# Substitutions in a nanobody against a phage helix-turn-helix protein

The starting design was a 124-residue nanobody with no reliably predicted position on its target, a helix-turn-helix DNA binding domain protein from unclassified Caudoviricetes.

Starting design: EVQLVESGGGVVQPGGSLRLSCAASGFTISDYSMYWYRQAAGIERELIASIYDGDRAYYVDSVKGRFTISRDNSENTMYLQMNSLRAEDTGLYYCTAKHRLALLLGNLEPYRYWGQGTLVTVSS

Target: MSVGRTRTPHRDALEKAVRYAEEAEHCDAAQQYEDRDVRLRFAQVWGTIALASRPTGPEGSGVATPRPRKTITE

The predicted pose of the binder on its target:
Amino acid sequence: MSVGRTRTPHRDALEKAVRYAEEAEHCDAAQQYEDRDVRLRFAQVWGTIALASRPTGPEGSGVATPRPRKTITE
Amino acid sequence: EVQLVESGGGVVQPGGSLRLSCAASGFTISDYSMYWYRQAAGIERELIASIYDGDRAYYVDSVKGRFTISRDNSENTMYLQMNSLRAEDTGLYYCTAKHRLALLLGNLEPYRYWGQGTLVTVSS
């Protein structure tokens, strides 16, 4: 619980990308090359999603942002 | 400076147990995927276990049920508990680490760090 990781679209996509890449290494070790290649493609897709969903500006840390008084939205 | 130092290898009889350690310095192991490889004489290194995404573990079929990979982030150390050892487990055991984001870079950069290896000999 107190691992300190807040779930965000960026972090979720990154974890999927890494998981698929790890599974591809496992498939490679088992000589399952078609399964490896599929997982490498999924890792690239999720990696692209993670890069595209990186926060910019004040929320770039990926942690939950306190709700300020709404001076920013106006 | 990055270092990985394996230890815990030795000579055991078939059916015996050993616990290998991989002490890391220069980086925080919780940010990395970490692996155990072994190399028998005349054979390429083979992946045998990995620990990733916090608690997830993978084992190749030949060690599944006999080996357990784990890590202790407070000691920055990964372990491999090897039970029911067989003669075919003899070899030089390496740990390695790859930053989880480097997995997304594909084949352009070899970010994997390697230790020097620790020798396991299973013989009667």

All structures and outcomes here were computed, and none of these nanobodies was made or measured. Residues are numbered sequentially along each chain, without an antibody scheme. Each round was compared with the working design, the best up to that point.

## Round 1: Asp53→Ser/Leu104→Ile

Binder Asp53 in CDR2 and Leu104 in CDR3, neither with assignable contacts, were replaced together. The variant scored about level with the start and was set aside. Its placement remained just as uncertain.

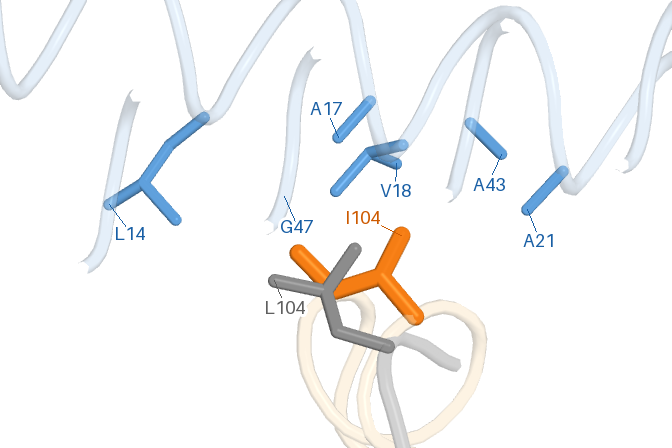
Leu104→Ile near target Ala17, Val18 and Ala21, with the old side chain gray, the new one orange and target residues blue. Here and below, any dashes link polar atoms that lie close in one sampled model; the discussion ignores those that don't recur across predictions.

## Round 2: Tyr35→Phe

This substitution removed the hydroxyl from Tyr35 in CDR1, whose partners were unknown. Predicted binding was essentially unchanged, and tyrosine stayed. There was still no dependable interface to interpret.

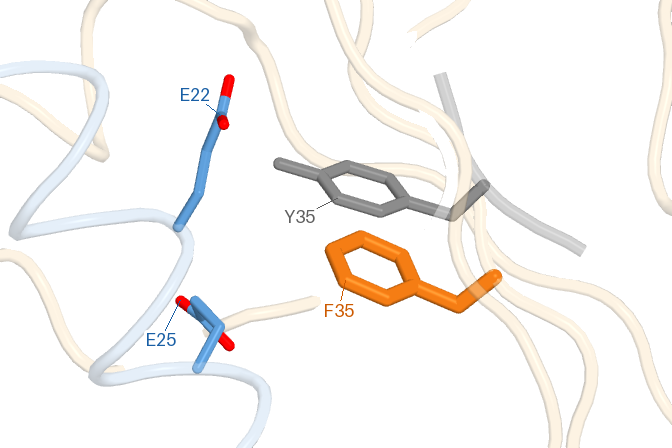
Tyr35→Phe beside target Glu22 and Glu25.

## Round 3: Tyr52→Phe

Tyr52 in CDR2, also without defined partners, lost its hydroxyl. Predicted affinity rose sharply, and the variant became the working design. The nanobody now had a clear position on a target helix, with Phe52 against target Glu22 and His26. A plain ring probably suited a spot where a hydroxyl would be crowded or poorly solvated.

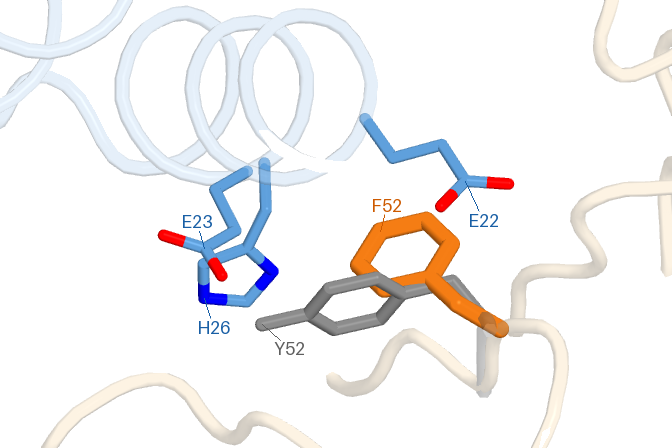
Tyr52→Phe with target Glu22, Glu23 and His26, the old binder overlaid on the new pose.

## Round 4: Tyr58→Ser

Serine replaced CDR2 Tyr58, which had hydrogen-bonded to target Glu23 and rested against both it and His26. The variant scored below the working design and was dropped. It could no longer be placed reliably, perhaps because serine kept a hydroxyl but lacked the ring's reach and packing surface.

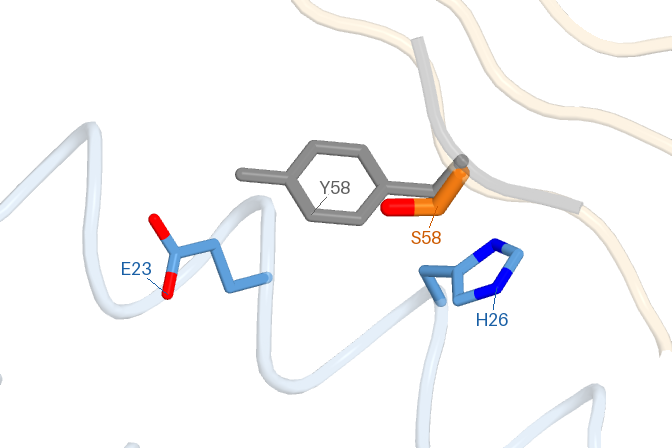
Tyr58→Ser overlaid on the earlier pose, with target Glu23 and His26.

## Round 5: Ser33→Arg

Ser33 in CDR1, a hydrogen-bond partner of target Glu22, became arginine. Predicted binding was weaker, so serine remained. Arg33 formed a salt bridge with target Glu25, but the nanobody shifted: its Phe52 left target His26, and its Tyr58 traded a hydrogen bond to target Glu23 for one to Glu22. Accommodating the long side chain apparently cost more than the charge pair returned.

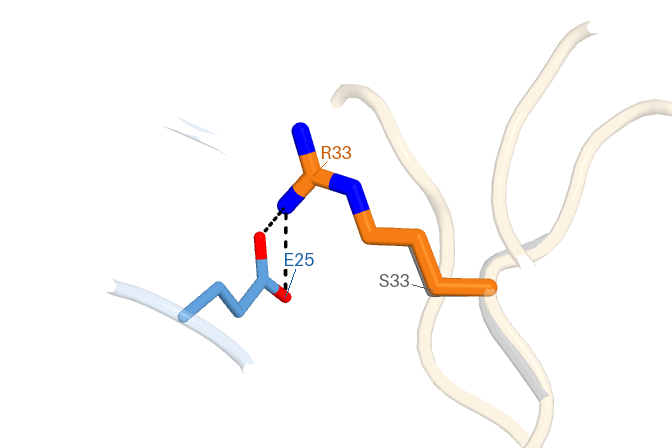
Ser33→Arg with target Glu25, the old binder overlaid on the new pose.

## Round 6: Ser33→Tyr

The same binder serine, bonded to target Glu22, was changed to tyrosine. Predicted affinity fell steeply, and the change was discarded. No clear binding position survived. Together with the arginine result, this suggested little room at position 33.

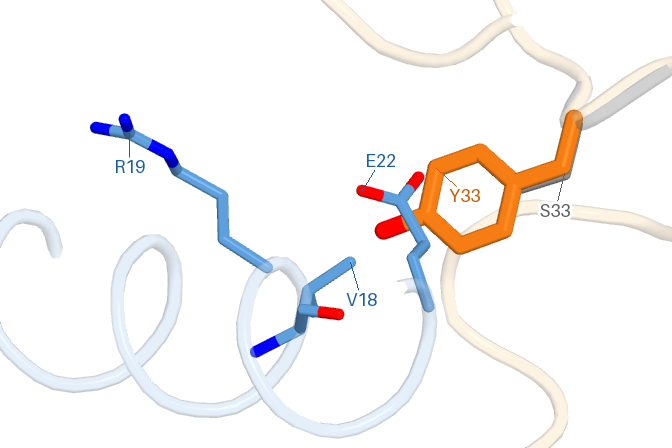
Ser33→Tyr overlaid on the earlier pose, with target Val18, Arg19 and Glu22.

## Round 7: Phe52→Gly

Glycine replaced binder Phe52, which had lain against target Glu22 and His26. This scored far below the working design and was not kept. The placement became uncertain, plausibly because glycine removed the packing surface and loosened the loop.

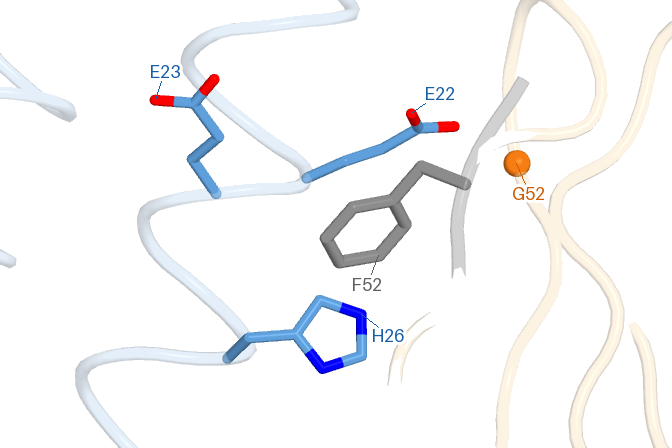
Phe52→Gly beside target Glu22, Glu23 and His26.

## Round 8: Gly54→Asp/Tyr58→Ser

Two CDR2 residues changed: Gly54, which had no consistent partner, and Tyr58, which touched target Glu23 and His26. Predicted binding was much weaker, and the pair was rejected. The model gave no trustworthy interface. Ser58 had already been unfavorable alone, but the contribution of Asp54 was unclear.

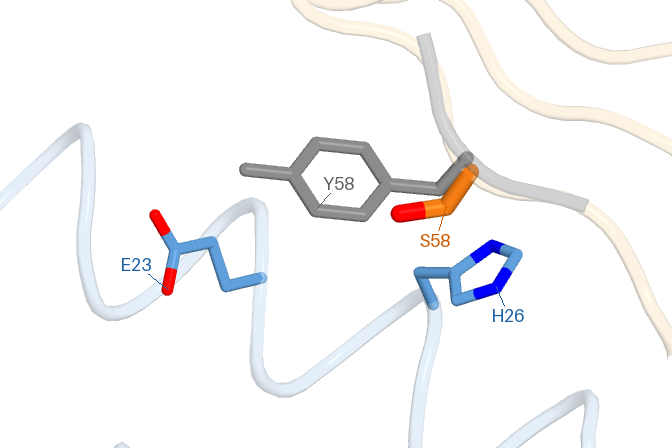
Tyr58→Ser from the double variant, overlaid on the earlier pose with target Glu23 and His26.

## Round 9: Asp53→Ser/Gly54→Asp

Binder Asp53 had sat near the similarly charged target Glu15, while Gly54 made no lasting contact. With both replaced, predicted affinity rose, and the pair was carried forward.

Ser53 hydrogen-bonded to target Glu22, including through the backbone. Asp54 formed a salt bridge with target Arg19, though it also lay near Glu22. Binder Phe52 and Arg56 gained packing against target Glu23, while binder Arg100 lost a salt bridge to target Glu22. Relief of the repulsion from Glu15 and the new polar bonds probably helped, but neither substitution was tried alone.

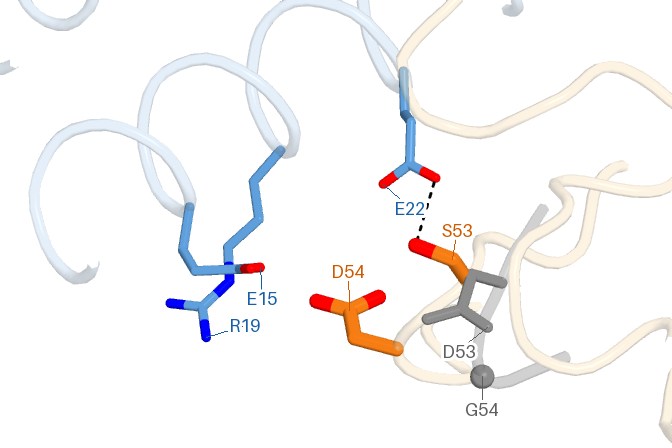
Asp53→Ser/Gly54→Asp with target Glu15, Arg19 and Glu22.

## Round 10: Arg100→Thr

Threonine replaced CDR3 Arg100, which had formed a salt bridge with target Glu15 and leaned on Val18. The variant scored far below the working design, so arginine stayed. In a shifted pose, Thr100 touched target Val18 and Glu22. Packing by a short, neutral side chain seemingly could not make up for the lost charge pair.

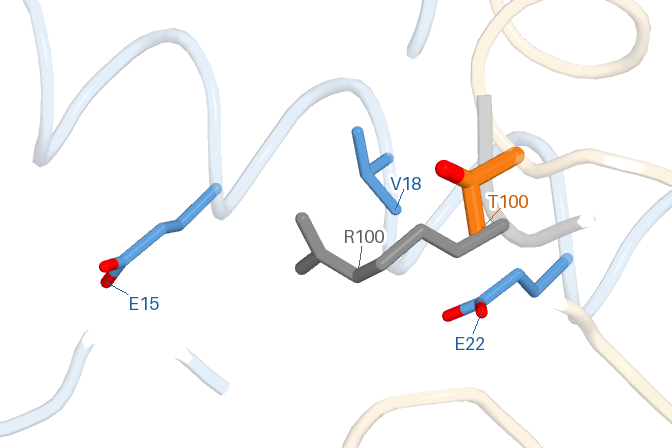
Arg100→Thr beside target Glu15, Val18 and Glu22.

## Round 11: Lys98→Asn

Lys98 in CDR3, lying against target Glu25 in a salt bridge, became asparagine. Predicted binding was stronger, and Asn98 joined the working design. It hydrogen-bonded to the same glutamate. Binder Leu104 gained contact with target Ala21, while binder Arg56 lost a salt bridge to target Glu22. The shorter side chain may have let CDR3 settle more snugly.

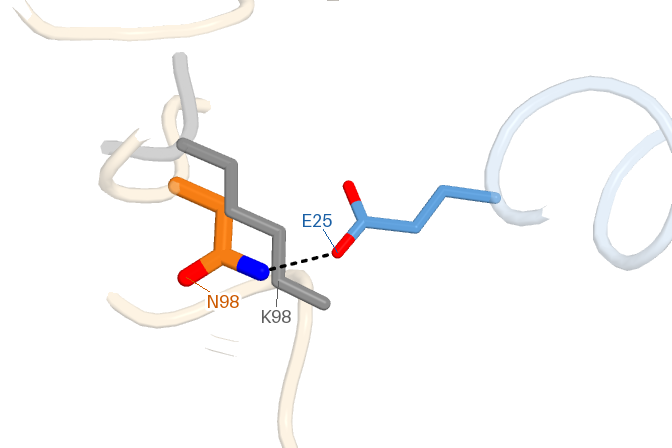
Lys98→Asn beside target Glu25.

## Round 12: Phe52→Ala

Binder Phe52, by now covering target Glu22, Glu23 and His26, was trimmed to alanine. A large fall in predicted affinity followed, and the ring was retained. Ala52 reached only Glu22. As the nanobody moved, its Ser50 lost packing on target His26 and its Tyr58 lost the hydrogen bond to target Glu23, suggesting that the ring also positioned its neighbors.

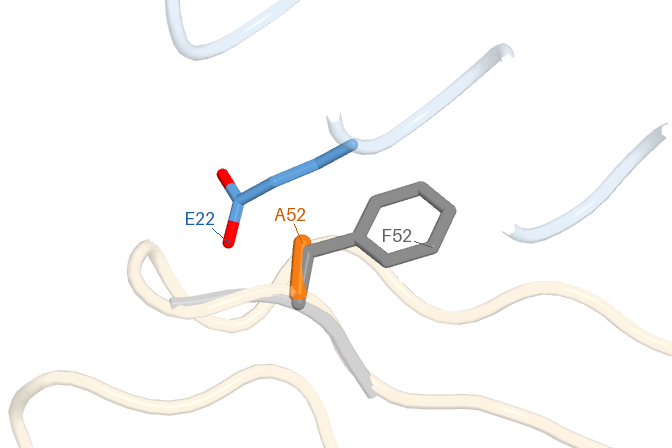
Phe52→Ala with target Glu22, the old binder overlaid on the new pose.

## Round 13: Ser50→Val/Arg100→Lys

Ser50 in CDR2 had touched and hydrogen-bonded to target His26, and binder Arg100 had engaged target Glu15 and Val18. The double substitution scored far below the working design and was abandoned. No reliable placement emerged. Valine lacks serine's hydroxyl, and lysine keeps arginine's charge with less reach, so either or both could have been responsible.

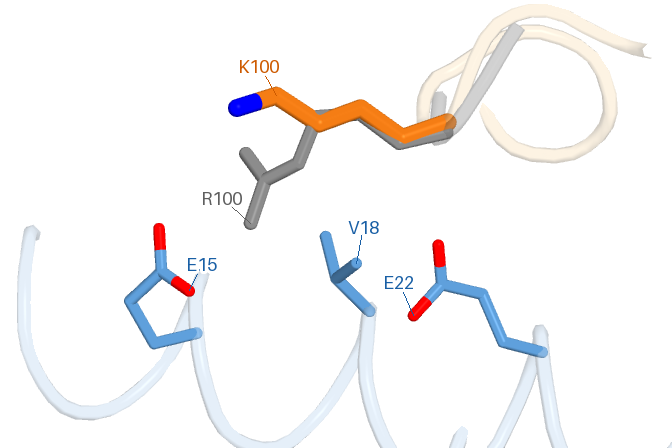
Arg100→Lys overlaid on the earlier pose, with target Glu15, Val18 and Glu22.

## Round 14: Asp54→Asn

Asparagine replaced binder Asp54, whose only consistent neighbor at this stage was the like-charged target Glu22. Predicted binding was far weaker, and aspartate stayed. Asn54 found no stable partner. The nanobody shifted toward target Ala29, losing the hydrogen bonds from its Ser33 and Tyr35 to target Glu22 and Glu25, respectively. The local contacts did not explain this, although attraction to target Arg19, seen in round 9, may still have mattered.

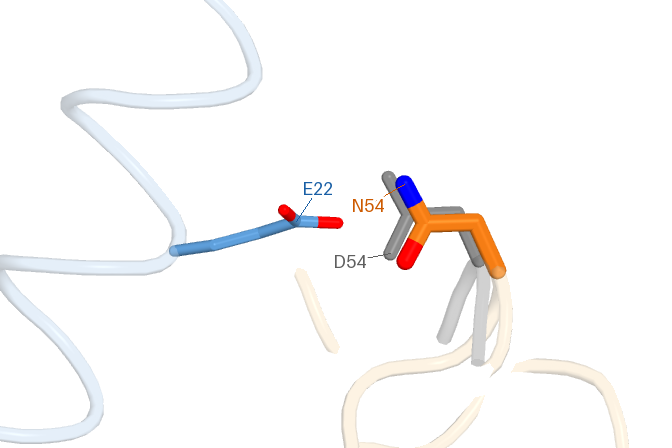
Asp54→Asn with target Glu22, the old binder overlaid on the new pose.

## Round 15: Leu103→Val

Leu103 in CDR3, nestled against target Ala21, Glu25 and Leu40, was shortened to valine. Predicted affinity fell, so leucine was kept. In an altered pose, Val103 touched target Ala21, Glu22 and Glu25. It was probably too short to preserve the hydrophobic contact with Leu40.

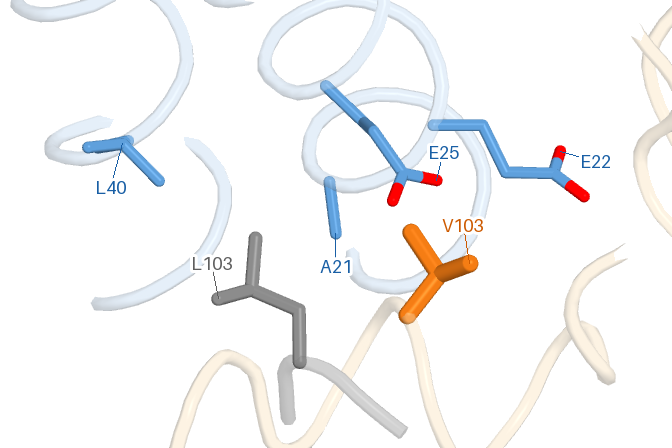
Leu103→Val among target Ala21, Glu22, Glu25 and Leu40.

## Round 16: Phe52→Tyr

Binder Phe52, resting on target Glu22, Glu23 and His26, regained its original hydroxyl. The variant scored far below the working design and was not adopted. Tyrosine touched the same residues, but the nanobody moved. Its Leu47 and Ser50 lost packing on target His26, and its Tyr35 switched to bonding the backbone of target Glu25. The hydroxyl seemed to disturb the surrounding fit, in line with round 3.

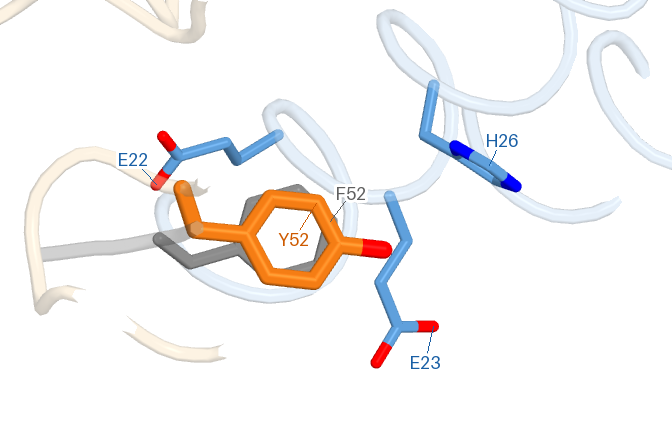
Phe52→Tyr beside target Glu22, Glu23 and His26.

## Final design: Tyr52→Phe/Asp53→Ser/Gly54→Asp/Lys98→Asn

The best design came from round 11. It scored far above the start and had a confidently predicted interface.

Final sequence: EVQLVESGGGVVQPGGSLRLSCAASGFTISDYSMYWYRQAAGIERELIASIFSDDRAYYVDSVKGRFTISRDNSENTMYLQMNSLRAEDTGLYYCTANHRLALLLGNLEPYRYWGQGTLVTVSS

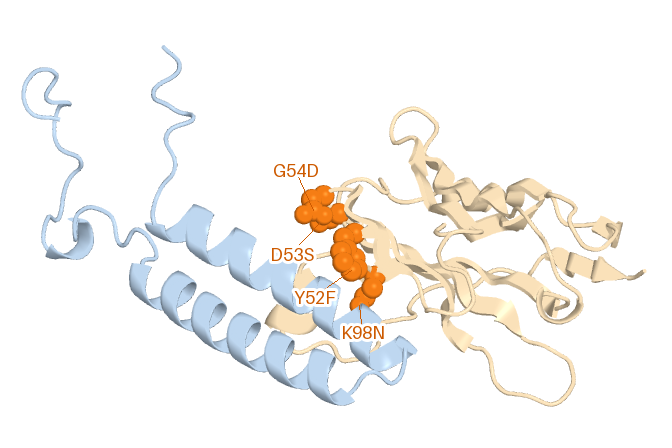
The final complex, with the target pale blue, the binder pale orange and side chains that differ from the start as orange spheres.

## What the predictions favored

The target offered a largely acidic helical surface from Glu15 to Ala30. Around target Glu22, Glu23 and His26, the predictions favored aromatic packing from CDR2: phenylalanine at binder position 52 and tyrosine at 58. Compact polar residues supplied hydrogen bonds, with binder Ser33 and Ser53 meeting target Glu22, and binder Asn98 meeting target Glu25. Aspartate was preferred to asparagine at binder position 54.

Elsewhere in CDR3, reach appeared to matter: Arg100 paired with target Glu15, and Leu103 extended to target Leu40. Binder Tyr35, framework Leu47, Ser50, Arg56 and Leu104 completed the interface, though their individual importance there was not established.

The predictions argued against bulk at binder position 33, a hydroxyl or a missing ring at 52, and shorter side chains at 58, 100 and 103. Charge alone was a poor guide on this acidic surface, since neither adding a positive charge at 33 nor removing a negative one at 54 helped, and neutral asparagine outscored lysine at 98.